Reading a Binder for a DUF4242 Domain, One Mutation at a Time

The target is a DUF4242 domain-containing protein from the Terrabacteria group, with this sequence: MHEQAAAEYLAECFWPGVKESDLRALDERVTASVASLAQDGGEVRYLGSLLMREDEVVLCRFEGPEASVRRVAEHAEIPFERILEASSSPWTGNQREEIER
The starting design is a 76-residue minibinder: MPRITIARIPDADYIYVLRDGEPKFRVTAREAREFGFPSLDDFIAFLRAGGRPDQVPSNAPPEGAERLRAHLRELA

The two are predicted to dock like this:
């Protein structure tokens, strides 16, 4: 599938001691904020939170315009340090073994 | 087919790399140089071009090469 996706962003949170219940609560809060702000444009989809356990970092993943994503993240009180631009693509390093590389 | 996501900001000297939505590692500009790349942008281009373990730069210090190979295994 080669369809272009909407712009993606990650809210980066340094969160020592984070637990699964914290992520569940965060996800609920963000979902509510997306719904609360949706009425005025700037479509935002929340794709969930991701934990990098070794780094003690939580990444909250979004699709939508950057300004809208930032508004949601602030409204939901995500403890983020930065909003990172994300770009996804097929990774051929594994699949190319069967064809050529 | 696996998908990778590279997440960055223009004024930071590091990136996150995710596989199928699962975060795998973070790499700084310093680490990219330890992997044998002149810059973080060169490392990103390497990942987008396929990023296989047998393509690790020959000039990489042994410790850096080993860490890079471990990262690449996480993407496989």
């Amino acid at each position: 599938m080669h369809e272009q996706a909407a712009a993606e962003y990650l809210a980066e949170c340094f969160w020592p001691g984070v637990k699964e219940s914290d992520l569940r609560a965060l996800d609920e809060r963000v979902t509510a904020s997306v719904a609360s702000l949706a009425q005025d444009g700037g479509e935002v989809r929340y794709l969930g939170s991701l934990l990098m356990r070794e780094d003690e970092v939580v990444l909250c993943r979004f699709e939508g315009p950057e300004a809208s994503v930032r508004r949601v993240a602030e409204h939901a009180e995500i403890p983020f340090e930065r909003i990172l631009e994300a770009s996804s693509s097929p990774w051929t390093g594994n699949q190319r073994e069967e064809i050529e590389r | 087919m696996p998908r990778i996501t590279i997440a960055r900001i223009p004024d930071a000297d590091y990136i996150y790399v995710l596989r199928d939505g699962e975060p795998k590692f973070r790499v700084t500009a310093r680490e990219a140089r330890e992997f044998g790349f002149p810059s973080l942008d060169d490392f990103i281009a390497f990942l987008r071009a396929g990023g296989r373990p047998d393509q690790v730069p020959s000039n990489a210090p042994p410790e850096g090469a080993e860490r890079l190979r471990a990262h690449l295994r996480e993407l496989a």
The structures and binding effects described here are all computed; they are plausible, but nothing was measured.

Trial 1 combined A to F at position 7 with R to G at position 52. Introducing the pair is predicted to lower binding to the target. The binder's A7, on its first strand, had nestled against the target's L10, L84 and A86. F7 still touched L10 and A86 but traded L84 for E8, perhaps because the larger ring fits less easily there. In a loop, R52 had hydrogen-bonded to the backbone of the target's G93, and glycine has no side chain to do that. The starting design remained the running best.

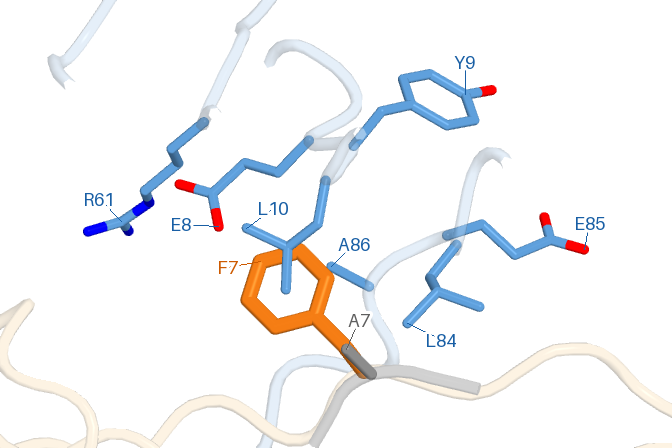
A to F at position 7, with the old side chain in gray, the new one in orange and target residues, including L10, L84 and A86, in blue. Throughout, dashed lines are the polar contacts of just the one model drawn; the discussion ignores those that don't recur across predictions.

Trial 2 paired A to V at position 7 with F to W at position 25, on the third strand. The variant's engagement with the target likely fades sharply. The model found no reliable placement for it, so there are no new contacts to compare. F25 had only grazed the target's M52, whereas A7 sat in close contact, so valine's extra bulk at position 7 is one possible cause. The pair was dropped.

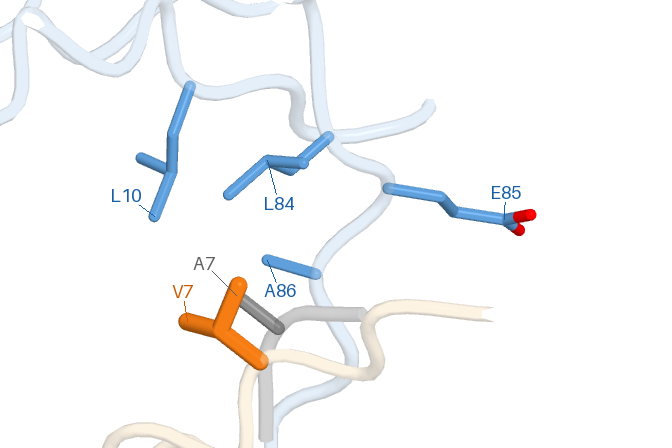
A to V at position 7, near the target's L10, L84, E85 and A86.

Trial 3 changed R to N at position 8 and A to I at position 76. Against the running best, the pair likely ties on binding. Position 8 is on the first strand, where its backbone pairs with the backbone of the target's E85, and that bond survived the loss of arginine's charge. In the loop at the binder's end, I76 settled against the target's W91, which A76 had only brushed. That added greasy contact brought no predicted gain, and neither mutation was kept.

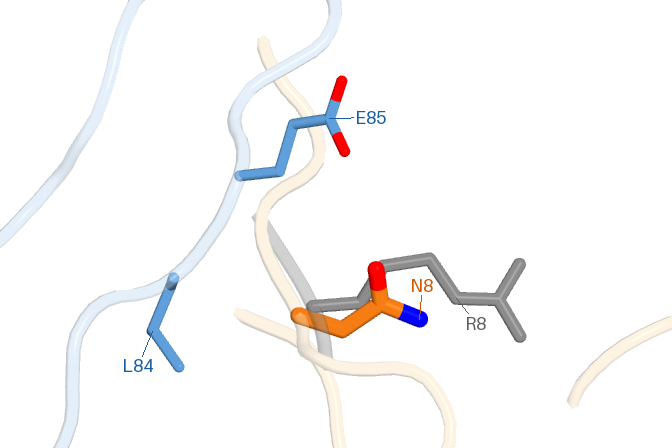
R to N at position 8, near the target's L84 and E85.

Trial 4 joined I to L at position 6 with Q to E at position 55. Against the target, this variant is predicted to perform better than the running best. On the first strand, position 6 kept its backbone bond to the target's S87. In a loop, Q55 had made no lasting contact, while E55 formed a salt bridge with the target's R96, a natural match of opposite charges. The binder's R52 also gained a salt bridge with the target's E100. The pair was not separated, so the credit is shared. L6 and E55 were both carried forward.

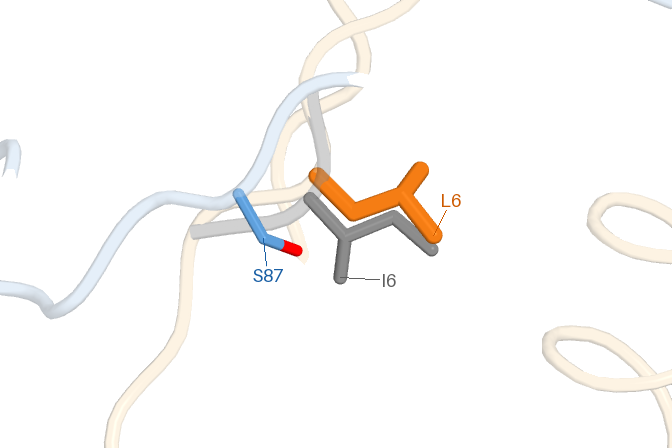
I to L at position 6, beside the target's S87.

Trial 5 tested I to V at position 9 and R to L at position 52. Against the target, the pair makes for an unchanged binder, by prediction. V9, in a loop, kept its contact with the target's L84 and added R82. L52 gave up the salt bridge with E100 but still touched G93 and gained E97. Leucine also removed a positive charge from beside the target's R96, which may have offset the lost salt bridge. The running best stayed as it was.

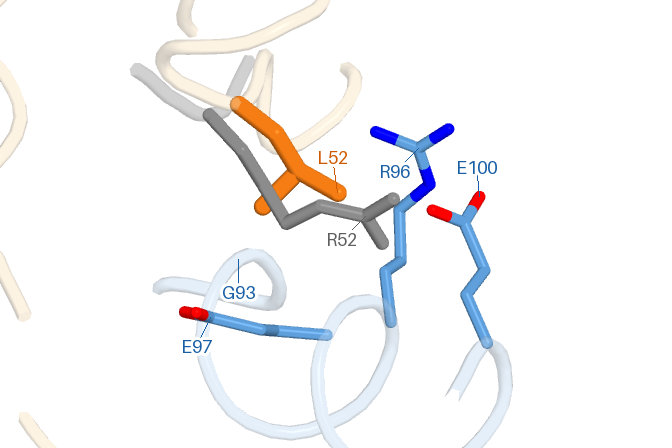
R to L at position 52, near the target's G93, R96, E97 and E100.

Trial 6 brought together R to W at position 3 and F to K at position 25. Introducing them is predicted to lower binding to the target. On the first strand, R3 had hydrogen-bonded to the backbone of the target's S88. W3 covered S88, S89 and P90 without that bond. K25 still only skimmed M52. Elsewhere, the binder's R26 lost its salt bridge with the target's D55, a likely cost whichever mutation caused it. Both were discarded.

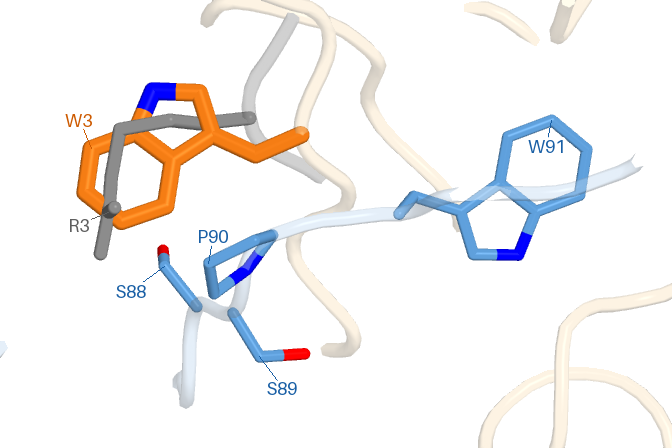
R to W at position 3, near the target's S88, S89, P90 and W91.

Trial 7 made R to W at position 8 and L to T at position 75. The variant's engagement with the target likely fades. W8 preserved the backbone bond to the target's E85. On the third helix, T75 still touched the target's W91, but threonine is smaller and more polar than leucine, so it probably suits that aromatic surface less well. Neither mutation was adopted.

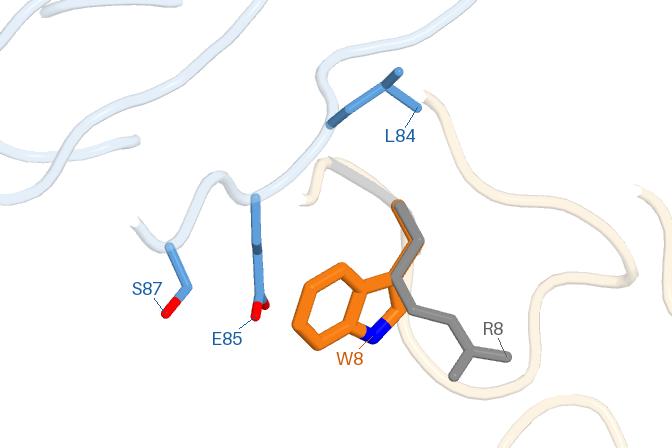
R to W at position 8, near the target's L84, E85 and S87.

Trial 8 swapped L to Q at position 6 and L to I at position 18, on the second strand. Against the running best, the pair likely loses badly on binding. Yet Q6 held the backbone bond to the target's S87, and I18 made firmer contact with L50 than L18 had. The binder's L47 did lose its contact with the target's W91, but the contacts do not account for so large a drop. L6 and L18 stayed.

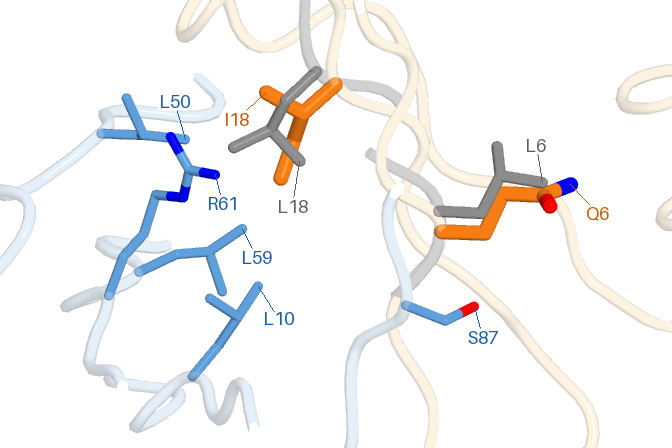
L to Q at position 6 and L to I at position 18, near the target's L10, L50, L59, R61 and S87.

Trial 9 put T at position 7 in place of A, and I at position 52 in place of R. Against the target, the variant is predicted to perform far worse than the running best. With no trustworthy placement, its contacts cannot be read. Like valine and phenylalanine before it, threonine is larger than the alanine that sits against the target's L10, L84 and A86, so crowding is a fair suspicion. The running best was unchanged.

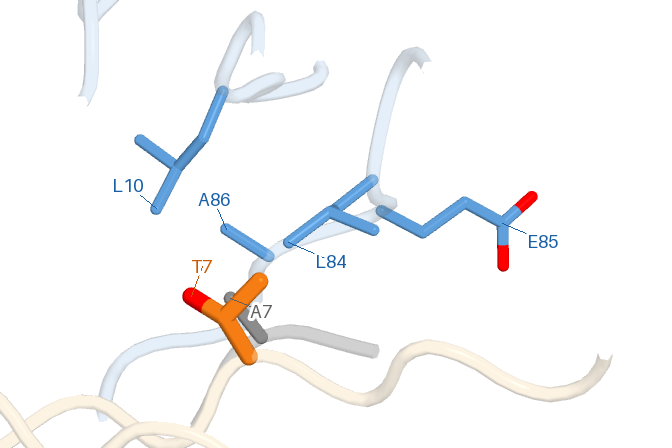
A to T at position 7, laid onto the earlier design's pose, near the target's L10, L84, E85 and A86.

Trial 10 replaced P with R at position 23 and E with N at position 55. Against the target, the pair makes for a much worse binder, by prediction. On the third strand, P23 had rested on the target's L50 and M52, but R23 held no steady contact; a charged side chain is a poor match for that greasy patch. N55, lacking a charge, lost the salt bridge with R96. Either loss could matter, and the two were not separated. Both mutations were rejected.

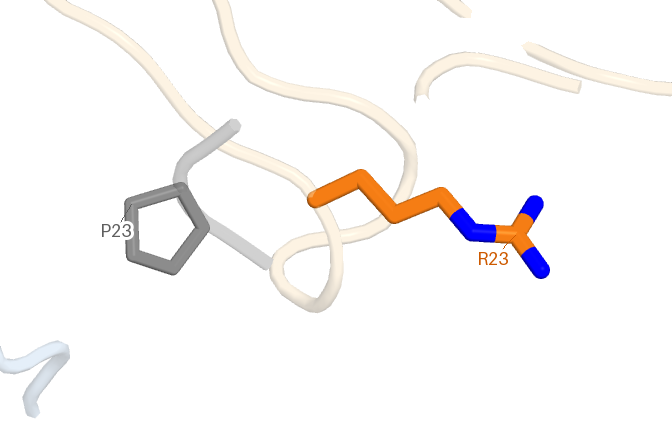
P to R at position 23, with the old binder laid onto the new pose and no target residue close enough to be drawn.

Trial 11 introduced P to V at position 2, in the loop leading into the first strand, and L to F at position 72, on the third helix. Introducing the two is predicted to lower binding to the target sharply. Both new residues still touched the target's W91, and V2 kept its backbone bond there. The binder's R3 lost its bond to the backbone of S88, but this is a thin explanation for a large drop. P2 and L72 were retained.

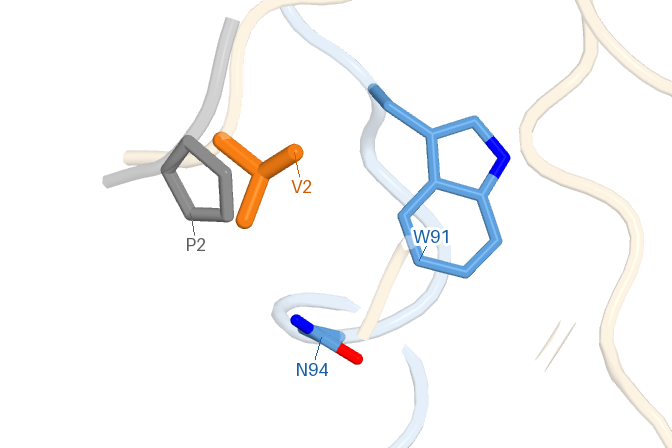
P to V at position 2, near the target's W91 and N94.

Trial 12 set G to V at position 51 beside A to L at position 76, both in loops. The variant's engagement with the target likely fades. L76 gained contact with the target's W91, while V51 touched it only lightly. The neighboring R52 exchanged its salt bridge with E100 for a bond to the backbone of G93. Since losing that salt bridge went unpunished in trial 5, the cause stays open. The running best stood.

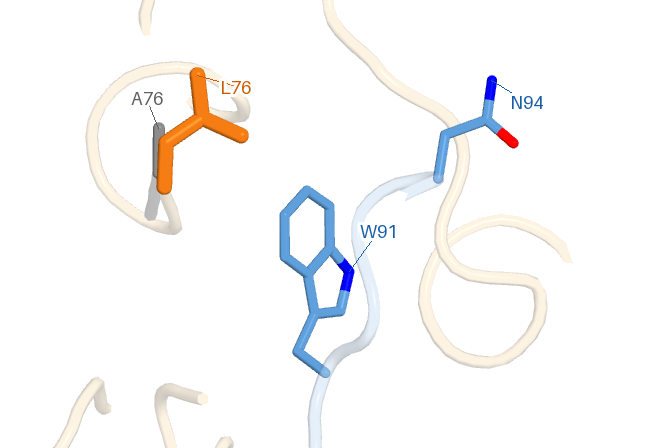
A to L at position 76, near the target's W91 and N94.

Trial 13 mutated Y to K at position 16 and R to Y at position 26. Against the running best, the pair likely loses badly on binding. On the second strand, Y16 had bonded to the target's E12 and lain against M52, V57, L59 and L84. On the third, R26 had held a salt bridge with D55. No dependable pose emerged, but lysine lacks the aromatic ring that suited those greasy neighbors. Y16 and R26 remained.

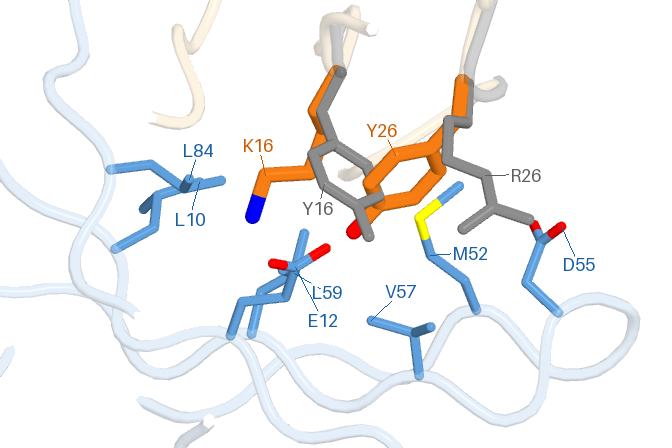
Y to K at position 16 and R to Y at position 26, laid onto the earlier design's pose, near target residues including E12, M52, D55 and L59.

Trial 14 returned position 6 from L to I and changed I to D at position 9. Against the target, this variant is predicted to perform better than the running best. I6 kept the backbone bond to the target's S87. I9 had rested on L84, whereas D9 formed a salt bridge with R82, a pairing of opposite charges that probably helped. The binder's A12 also came into contact with R82. I6 and D9 were carried forward, alongside the E55 already in place.

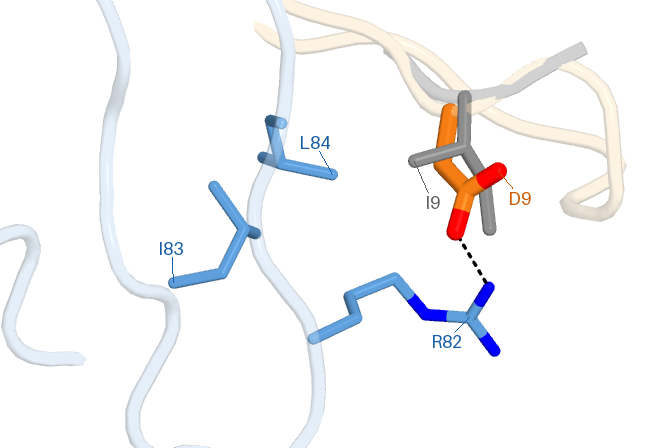
I to D at position 9, near the target's R82, I83 and L84.

Trial 15 tried Y to K at position 16 again, now with L to W at position 47, on the second helix. Against the target, the pair makes for a much worse binder, by prediction. Again there was no pose to rely on. L47 had made only slight contact with the target's W91, so the loss of tyrosine's ring at position 16 is the likelier problem. Neither mutation was kept.

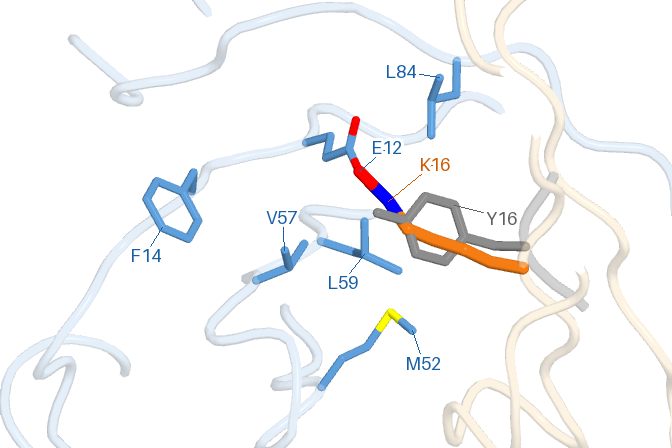
Y to K at position 16, near the target's E12, F14, M52, V57, L59 and L84.

Trial 16 made T to Y at position 5, on the first strand, and G to D at position 21, in a loop. Introducing them is predicted to lower binding to the target. T5 had touched the target's A86 and hydrogen-bonded to S88. The bulkier Y5 reached E8 and S88 but lost the hydrogen bond, a plausible cost. D21, like G21, scarcely met L50 and R61. T5 and G21 were kept.

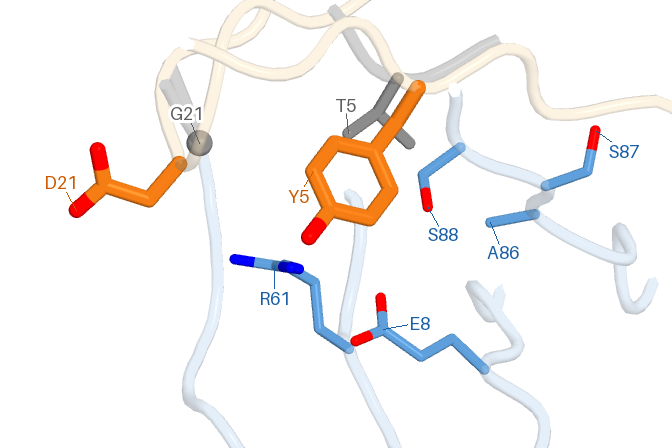
T to Y at position 5 and G to D at position 21, near the target's E8, R61, A86, S87 and S88.

Trial 17 placed I at position 5 instead of T, and V at position 12 instead of A. The variant's engagement with the target likely fades sharply. I5 still touched the target's A86, but its side chain cannot hydrogen-bond, so the link to S88 was gone. V12, in a loop, kept its contact with R82. The running best held.

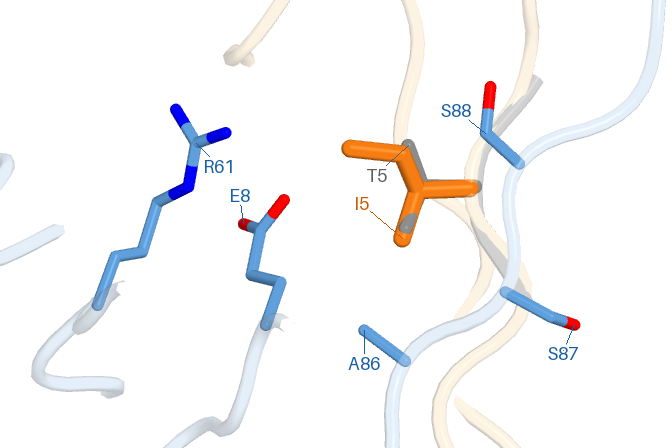
T to I at position 5, near the target's E8, R61, A86, S87 and S88.

The overall best is therefore the design from trial 14, predicted to bind far better than the start: MPRITIARDPDADYIYVLRDGEPKFRVTAREAREFGFPSLDDFIAFLRAGGRPDEVPSNAPPEGAERLRAHLRELA

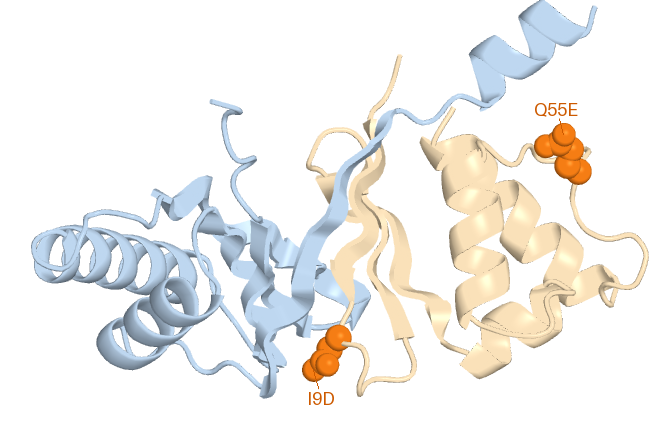
The whole final complex, with the target in pale blue, the binder in pale orange and the side chains that differ from the start as orange spheres.

The final design differs from the start only by D at position 9 and E at position 55, so the predicted gain belongs to those two together. They suggest that this target wants negative charge in two places: near its R82 and near its R96. The second needs care, because the target's E100 is close by.

The binder's first strand lies along the target's residues 85 to 89, joined by backbone bonds from positions 4, 6 and 8. Those bonds often survived in weaker variants, so they do not seem to be enough by themselves. Among the side chains, the predictions favor a small alanine at position 7, where F, V and T all came with losses, and threonine at position 5, where Y and I both lost the bond to S88. Position 8 seems to tolerate N, while W there came with a loss.

Across the target's greasy patch, the predictions favor tyrosine at position 16 and proline at position 23. Lysine at 16 failed with two different partners; arginine at 23 was tried only alongside the loss of E55. Near W91, leucine at position 75 looks like a sound choice, but adding bulk at position 76 earned nothing. Position 52 is less clear: leucine tied there, while glycine and isoleucine appeared only in losing pairs.

What to avoid, then, is extra bulk at position 7, a side chain at position 5 that gives up the bond to S88, and positive charge against the greasy patch. Most mutations were tested in pairs, so these remain leanings rather than rules.